Editing a minibinder against an AraC-like DNA-binding protein

Target, an AraC-like DNA-binding protein from Janibacter alkaliphilus: MVLRGDDLDAVAADDDPQQRAYAQRLLASLASAEETTRTAQVRRLVTVLLPTGRCSAPRVAASLGVERRTLQRWLGAEGETFGGVVTQVRRDRAEGLLIEGRQSLIEVAEALGFTEPSSFSRWFSGEYGVSPSAWQRSR

Starting binder: FEERVTEFMAAGFTALRDLRRASIAAGGKSPELDRARDATVMAMFNALNVFAPVSREERRRNHQ

Predicted starting complex, target first:
């Protein structure tokens, strides 16, 4: 027998399983809901842009071929704000990563588009009222 | 179909992570990395749009 299952698992260098898990959840969410609204379109773009560190209202508006004011009006007509959409995507991604528990604070911050881990921790505490570590323990 | 989109999106997120890390290592001034990032973002966005349900009304409008 030449299999080294445990060693092979330990040698896997990329977080491909975690990206696959996230992609699976993302697509399951889209398949289970009819999301044809402008907010849903913006959310899909934010989901892709967020880990680049370049997610901003001007960038999203430009990618959609509209002015920032038009983007804000579209979202406002549906009771949303750009910041609210970003927060929603960040919450979904953060919770998934923390439940899996396999990524460092730096990697989580990166996936959510924060420049520094301290920015992620501060944001998370503001959103959840507890630290990321405390939240993981209470799950 | 869903499995292929899942693999594409997973590969895309990995590519965006690697491109961001490369851009930071290069001091953030690489037009080639910026173009690759933008192309990757748009490809992934288009894949999500194709996967997401599209209303009959939107299909009619787009067909004009």
């Amino acid at each position: 027998m030449v299999l080294r299952g445990d060693d092979l698992d330990a040698v896997a260098a990329d977080d491909d399983p975690q990206q696959r898990a996230y992609a699976q959840r993302l697509l399951a969410s889209l398949a289970s809901a009819e999301e044809t609204t402008r907010t849903a379109q913006v959310r899909r773009l934010v989901t892709v842009l967020l880990p680049t560190g370049r997610c901003s209202a001007p960038r999203v508006a430009a990618s959609l071929g509209v002015e920032r004011r038009t983007l804000q009006r579209w979202l406002g007509a549906e009771g949303e704000t750009f910041g609210g959409v970003v927060t929603q995507v960040r919450r979904d991604r953060a919770e998934g990563l923390l439940i899996e528990g396999r990524q460092s604070l730096i990697e989580v911050a990166e996936a959510l588009g924060f420049t520094e881990p301290s920015s992620f921790s501060r944001w998370f505490s503001g959103e959840y009222g507890v630290s990321p570590s405390a939240w993981q323990r209470s799950r | 179909f869903e499995e292929r989109v899942t693999e594409f999106m997973a590969a895309g997120f990995t590519a965006l992570r690697d491109l961001r890390r490369a851009s930071i290592a290069a001091g953030g001034k690489s037009p080639e990395l910026d173009r690759a990032r933008d192309a990757t973002v748009m490809a992934m966005f288009n894949a999500l749009n194709v996967f997401a349900p599209v209303s009959r009304e939107e299909r009619r409008r787009n067909h004009q």

All structures and binding effects described here are computational predictions, not experimental measurements.

1. The first variant was D34N/N49Y/V54N. Binder N49 had hydrogen-bonded to target R44, D34 had grazed target R54, and V54 had no stable partner. Modeling suggested that the binder lost affinity, so the starting design remained the running best. N54 bonded to the backbone of target E35, but N34 and Y49 held no contact, and binder F45 lost target Q41 and L64. Weakening the patch around positions 45 and 49 probably outweighed the new bond.

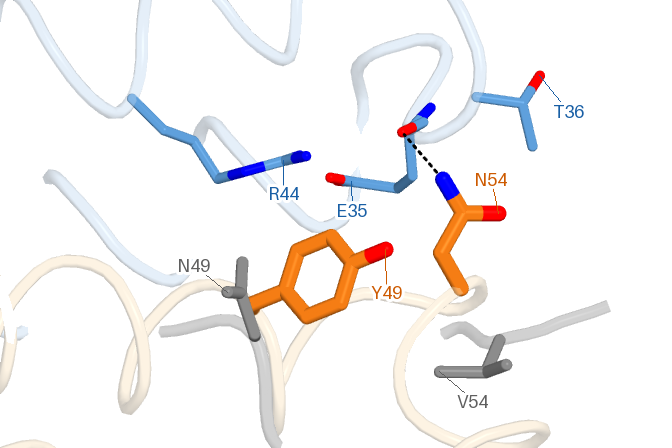
V54N and N49Y near target E35, T36 and R44, with old side chains gray, new ones orange and target residues blue. Each close-up shows one of several predicted models, with close polar atoms joined by dashes; the text goes by what most predictions agree on, which may be fewer bonds.

2. In E7D/D38P/M44Y/L48A, binder M44 had rested on target V48, and L48 on target L26, L30 and R44; E7 and D38 were peripheral. The predicted bottom line was much poorer binding. No reliable pose emerged. Alanine may have left a cavity, tyrosine may have crowded its site, and proline tends to disrupt helices.

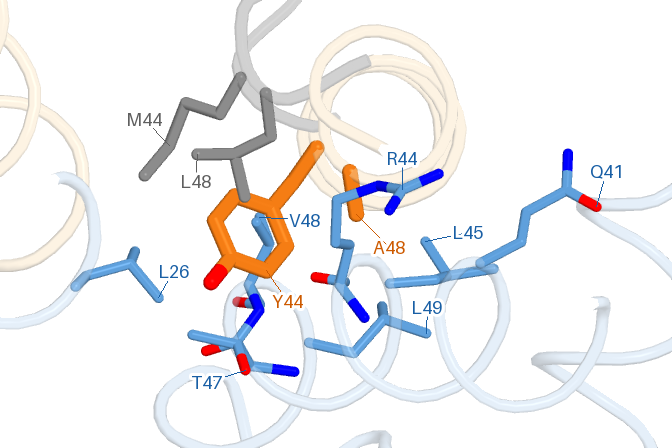
L48A and M44Y near target L26, R44 and V48.

3. F13H/R37H/M42R altered binder F13, which had nestled among target Q19, Y22, L26, T47 and P51. R37 had lain against target T52 and R54, and M42 had skimmed target S63. These edits sharply compromised predicted affinity. The binder could not be placed with confidence, plausibly because the smaller, more polar histidine suited the phenylalanine's site poorly.

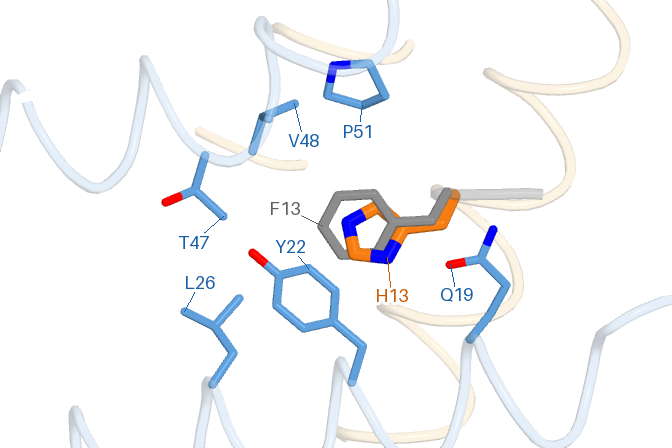
F13H near target Y22, L26 and P51.

4. E2M/R17F/R20S/E58P replaced binder R20, which had hydrogen-bonded to the backbone of target P51, E110 and F114. The other three residues had little or no contact. Modeling suggested a large loss of affinity. The pose became uncertain; serine is probably too short to reach those backbone groups, though the proline may also have hurt.

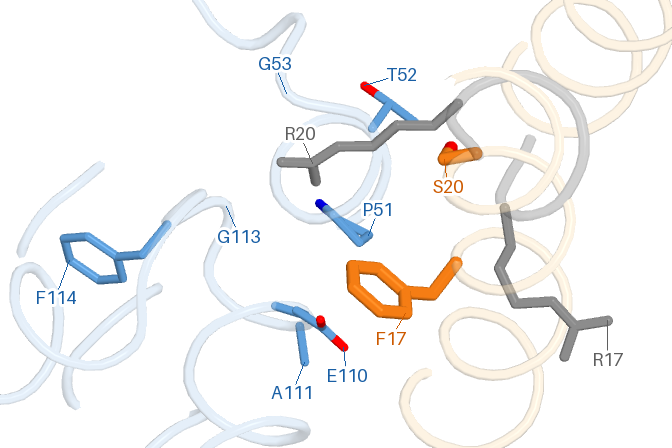
R20S and R17F near target P51, E110 and F114.

5. Before A10K/L16H/F45L, binder A10 had touched target Q19 and R20, L16 had touched target V48 and T52, and F45 had spanned target Q41, R44, L45 and L64. Computed binding was far poorer. No dependable complex formed. Lysine near an arginine, histidine on a nonpolar patch and a smaller side chain at 45 could each have contributed.

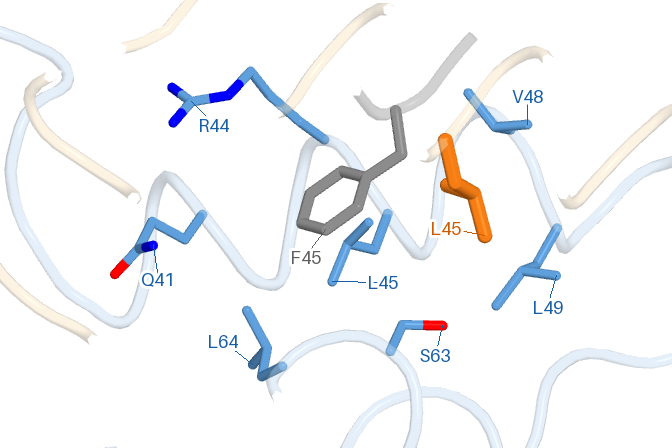
F45L near target Q41, R44, L45 and L64.

6. A10I/R20F/E58K revisited binder A10, beside target Q19 and R20, and binder R20, with its three backbone partners; E58 had no stable contact. The edits left predicted affinity severely compromised. No trustworthy pose was found. Phenylalanine cannot donate arginine's hydrogen bonds, and isoleucine may have been too bulky at position 10.

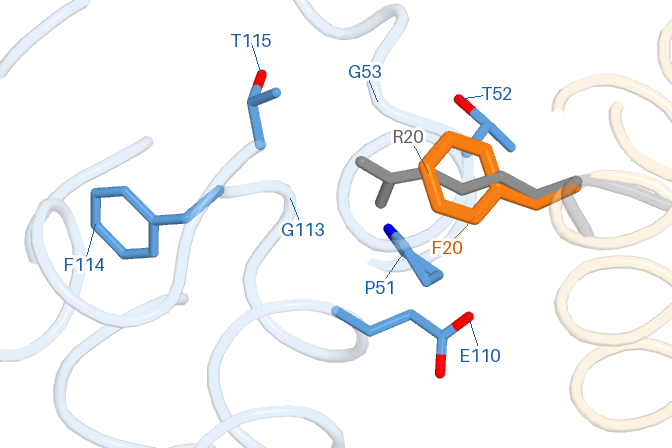
R20F near target P51, E110 and F114.

7. F13K/L16N/D38E/F45R changed binder F13, L16 and F45, which had covered target residues including L26, V48 and L45, respectively. D38 had brushed target R59. Modeling suggested that the binder lost much of its affinity. Its placement was unresolved, probably because burying charged or polar groups on these nonpolar surfaces is costly.

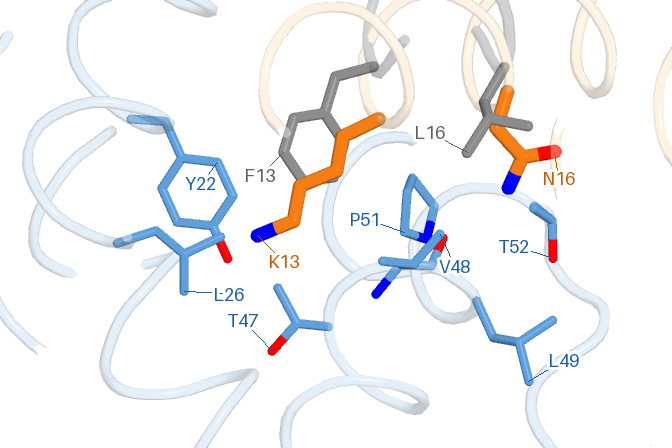
F13K and L16N near target Y22, L26, V48 and T52.

8. In R21E/F45N/N49S, binder R21 had formed a salt bridge with target E110, while F45 and N49 had both engaged target R44. The computed result was much poorer binding. No convincing pose remained. Glutamate would likely repel target E110, and the two smaller side chains would leave the R44 region less well covered.

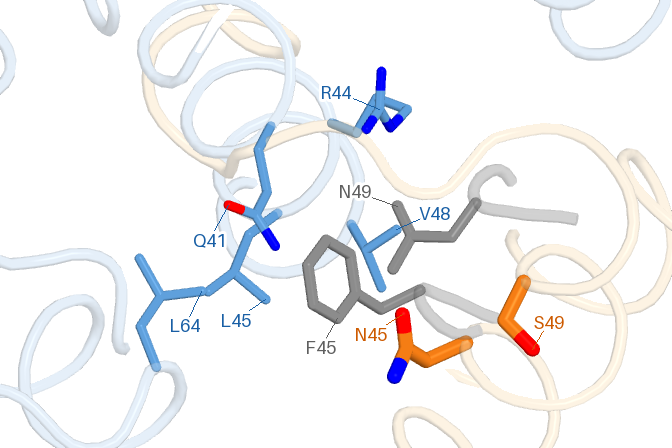
F45N and N49S near target Q41, R44 and L45.

9. R20I/R37L/D38Y/L48E altered binder R20, the backbone-bonding arginine, and L48, which had leaned on target L26 and L30. R37 had sat near target R54 and R59, and D38 had grazed the latter. Predicted affinity was badly compromised. The model settled on no clear pose. Lost hydrogen bonds at 20 and a buried charge at 48 could have masked any benefit elsewhere.

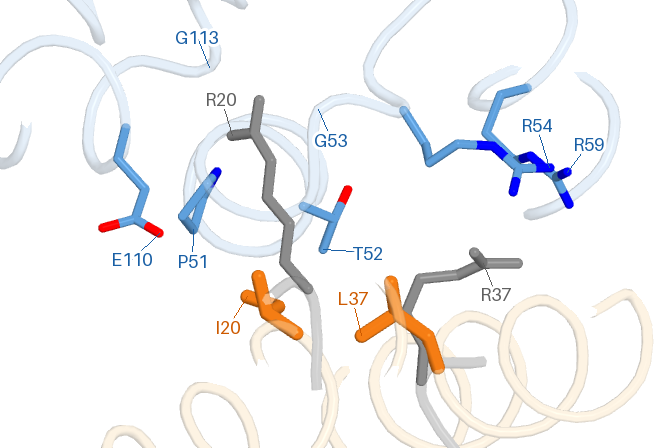
R20I and R37L near target P51, R54, R59 and E110.

10. E2F/D34Q/L48E/E58Q combined three residues having little or no target contact with binder L48, the partner of target L26, L30 and R44. Modeling suggested a steep drop in affinity. The pose was again unreliable. Glutamate beside the target's leucines was the likeliest cause, although it was never tested alone.

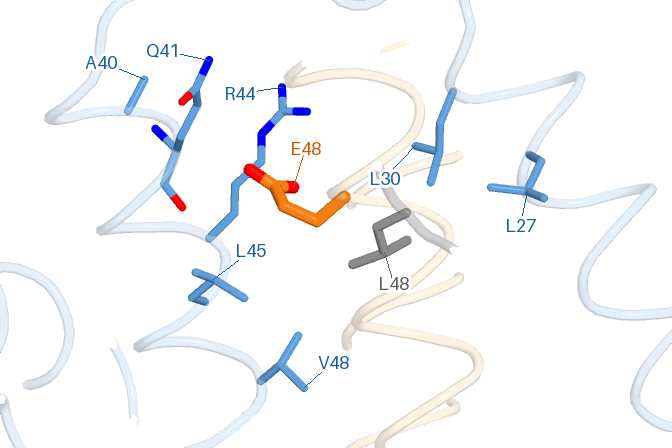
L48E near target L30, R44 and V48.

11. Before A10S/D34E/R37I, binder A10 had touched target Q19 and R20, and D34 had hardly reached target R54. R37 had packed against target T52 and R54, near the positive charges of both R54 and R59. The predicted bottom line was improved binding, making this the running best. S10 kept its packing and bonded to the backbone of target R20. The longer E34 formed a salt bridge with target R54, which also gained a hydrogen bond from binder S23. I37 preserved the packing without the repulsion. Better charge matching probably helped, but no single edit could be credited.

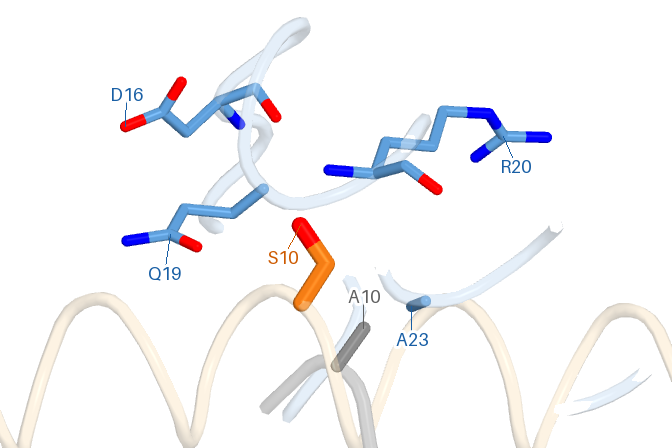
A10S near target Q19, R20 and A23.

12. E2Y/T6H/T14Q/R20Y changed binder T6, which had rested on target A23 and Q24, and R20, bonded to the backbone of target P51 and E110; E2 and T14 were marginal. These edits compromised predicted affinity and were dropped. The binder shifted: Y2 lay on target R20, A23 and Q24, H6 bonded to target E100, and Q14 had no partner. Y20 touched target T52 and G53 without the arginine's hydrogen bonds, and S10 lost its bond too. The new contacts apparently did not compensate.

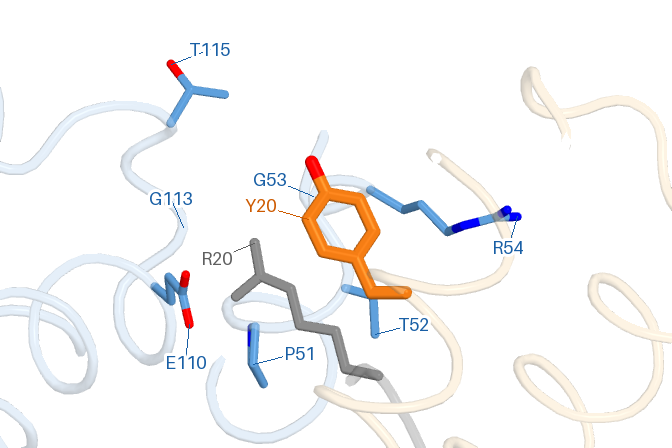
R20Y near target P51, T52, G53 and E110.

13. In E2I/A11N/R21D/M42Y, only binder R21 had a firm contact, its salt bridge with target E110. Modeling suggested that the binder lost a great deal of affinity. I2 packed against target L27 and N11 bonded to the backbone of target V11 and D14, while Y42 found no partner. D21 now faced target E110 with the same charge, a likely reason for the loss.

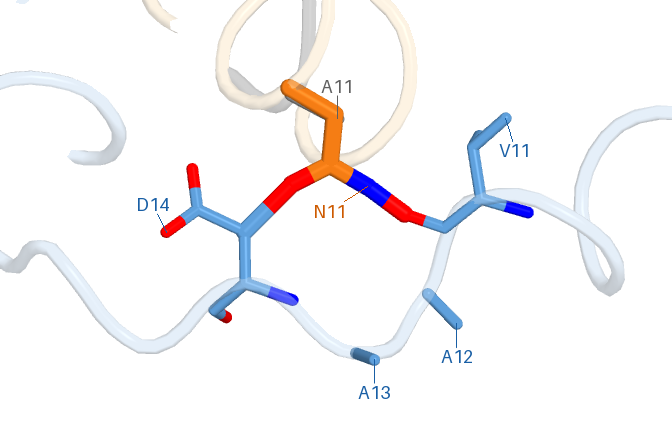
A11N near target V11 and D14.

14. F1M/I24K/R56K involved binder F1 and I24, neither in steady contact, and R56, which had skimmed target E34 and T36. Computed binding improved, and the variant became the running best. K56 packed against target E35 and made a backbone hydrogen bond to it, while M1 and K24 stayed free. Binder P53 gained target A33 and binder R20 packed on target E110, although L48 lost target L26. Closer contact with the target loop around E35 may have helped, but these modest changes explain the gain only partly.

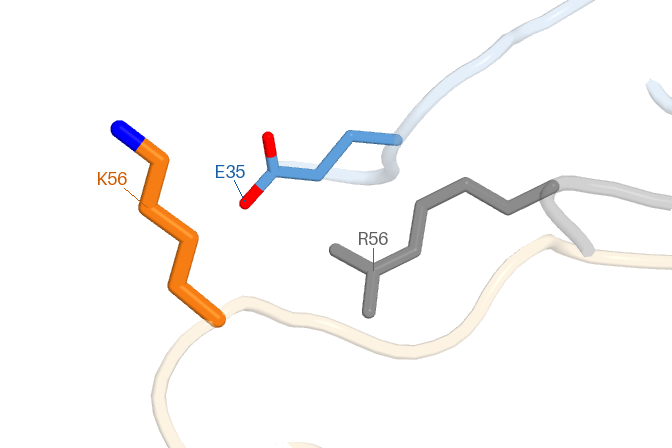
R56K beside target E35.

15. Before T6Y/F13L/E34W/N49Q, binder T6 had touched target A23 and Q24, F13 had filled its site by target Y22, E34 had paired with target R54, and N49 with target R44. The edits greatly compromised predicted affinity. No credible pose was obtained, perhaps because the aromatic anchor and the salt bridge were removed together.

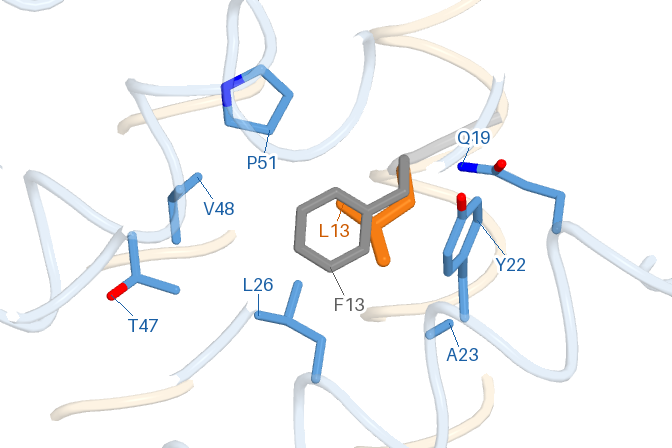
F13L near target Y22, L26 and P51.

16. R17K/P53E/S55Q/K56Y changed binder R17, then salt-bridged to target D16, and P53, which had lain along target A33 to T36. S55 had grazed target E35 and K56 had bonded to it. Modeling suggested that the binder gained affinity, so this became the running best. Y56 packed against target E35 and T36, Q55 and F51 reached target A31, and L48 regained target L26. K17 kept only faint contacts and E53 none. Broader packing by the second helix probably outweighed those losses.

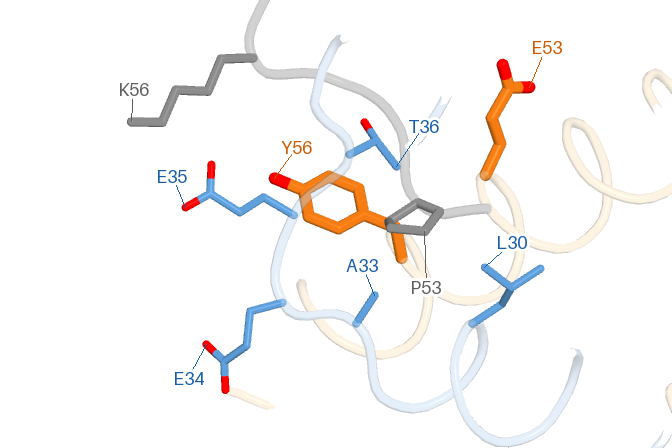
P53E and K56Y near target A33, E34, E35 and T36.

17. In T14K/D18A/F51Y, binder F51 had covered target L27, L30 and A31, T14 had brushed target D16 and Q19, and D18 had no partner. Predicted binding was essentially unaffected, and the running best stood. K14 formed a salt bridge with target D15, Y51 lost target A31, and A18 stayed free. Small gains and losses may have canceled.

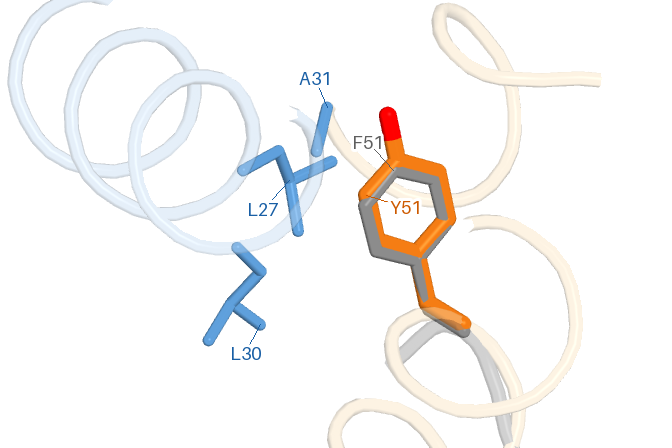
F51Y near target L27, L30 and A31.

Variant 16 was the best overall, with a confidently modeled interface and far better predicted binding than the start. It carried F1M/A10S/R17K/I24K/D34E/R37I/P53E/S55Q/R56Y.

Final binder: MEERVTEFMSAGFTALKDLRRASKAAGGKSPELERAIDATVMAMFNALNVFAEVQYEERRRNHQ

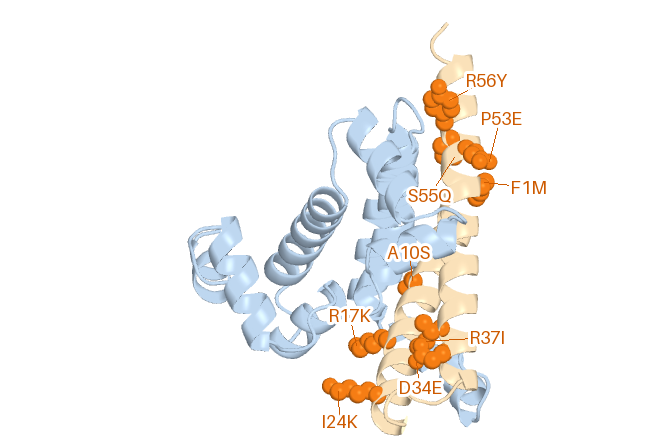
The final complex, with the target pale blue, the binder pale orange and side chains that differ from the start as orange spheres.

Because edits always came in groups, preferences at single positions remain inferences. The predictions favor a nonpolar core: binder F13 against target Y22, L26 and P51; L16, V41 and M44 around target V48; F45 against target L45 and L64; and L48 and an aromatic residue at 51 against target L30.

Around that core, they favor arginine at binder 20 for backbone hydrogen bonds and at 21 for target E110, a small serine at 10, and asparagine at 49 for target R44. Near target R54 and R59, they favor acidic residues at binder 34 and 38 and an uncharged isoleucine at 37. Binder Q55 and Y56 extend the packing to target A31, E35 and T36.

The predictions argue against shrinking the core side chains or making them polar, replacing binder R20, and putting an acidic residue opposite target E110.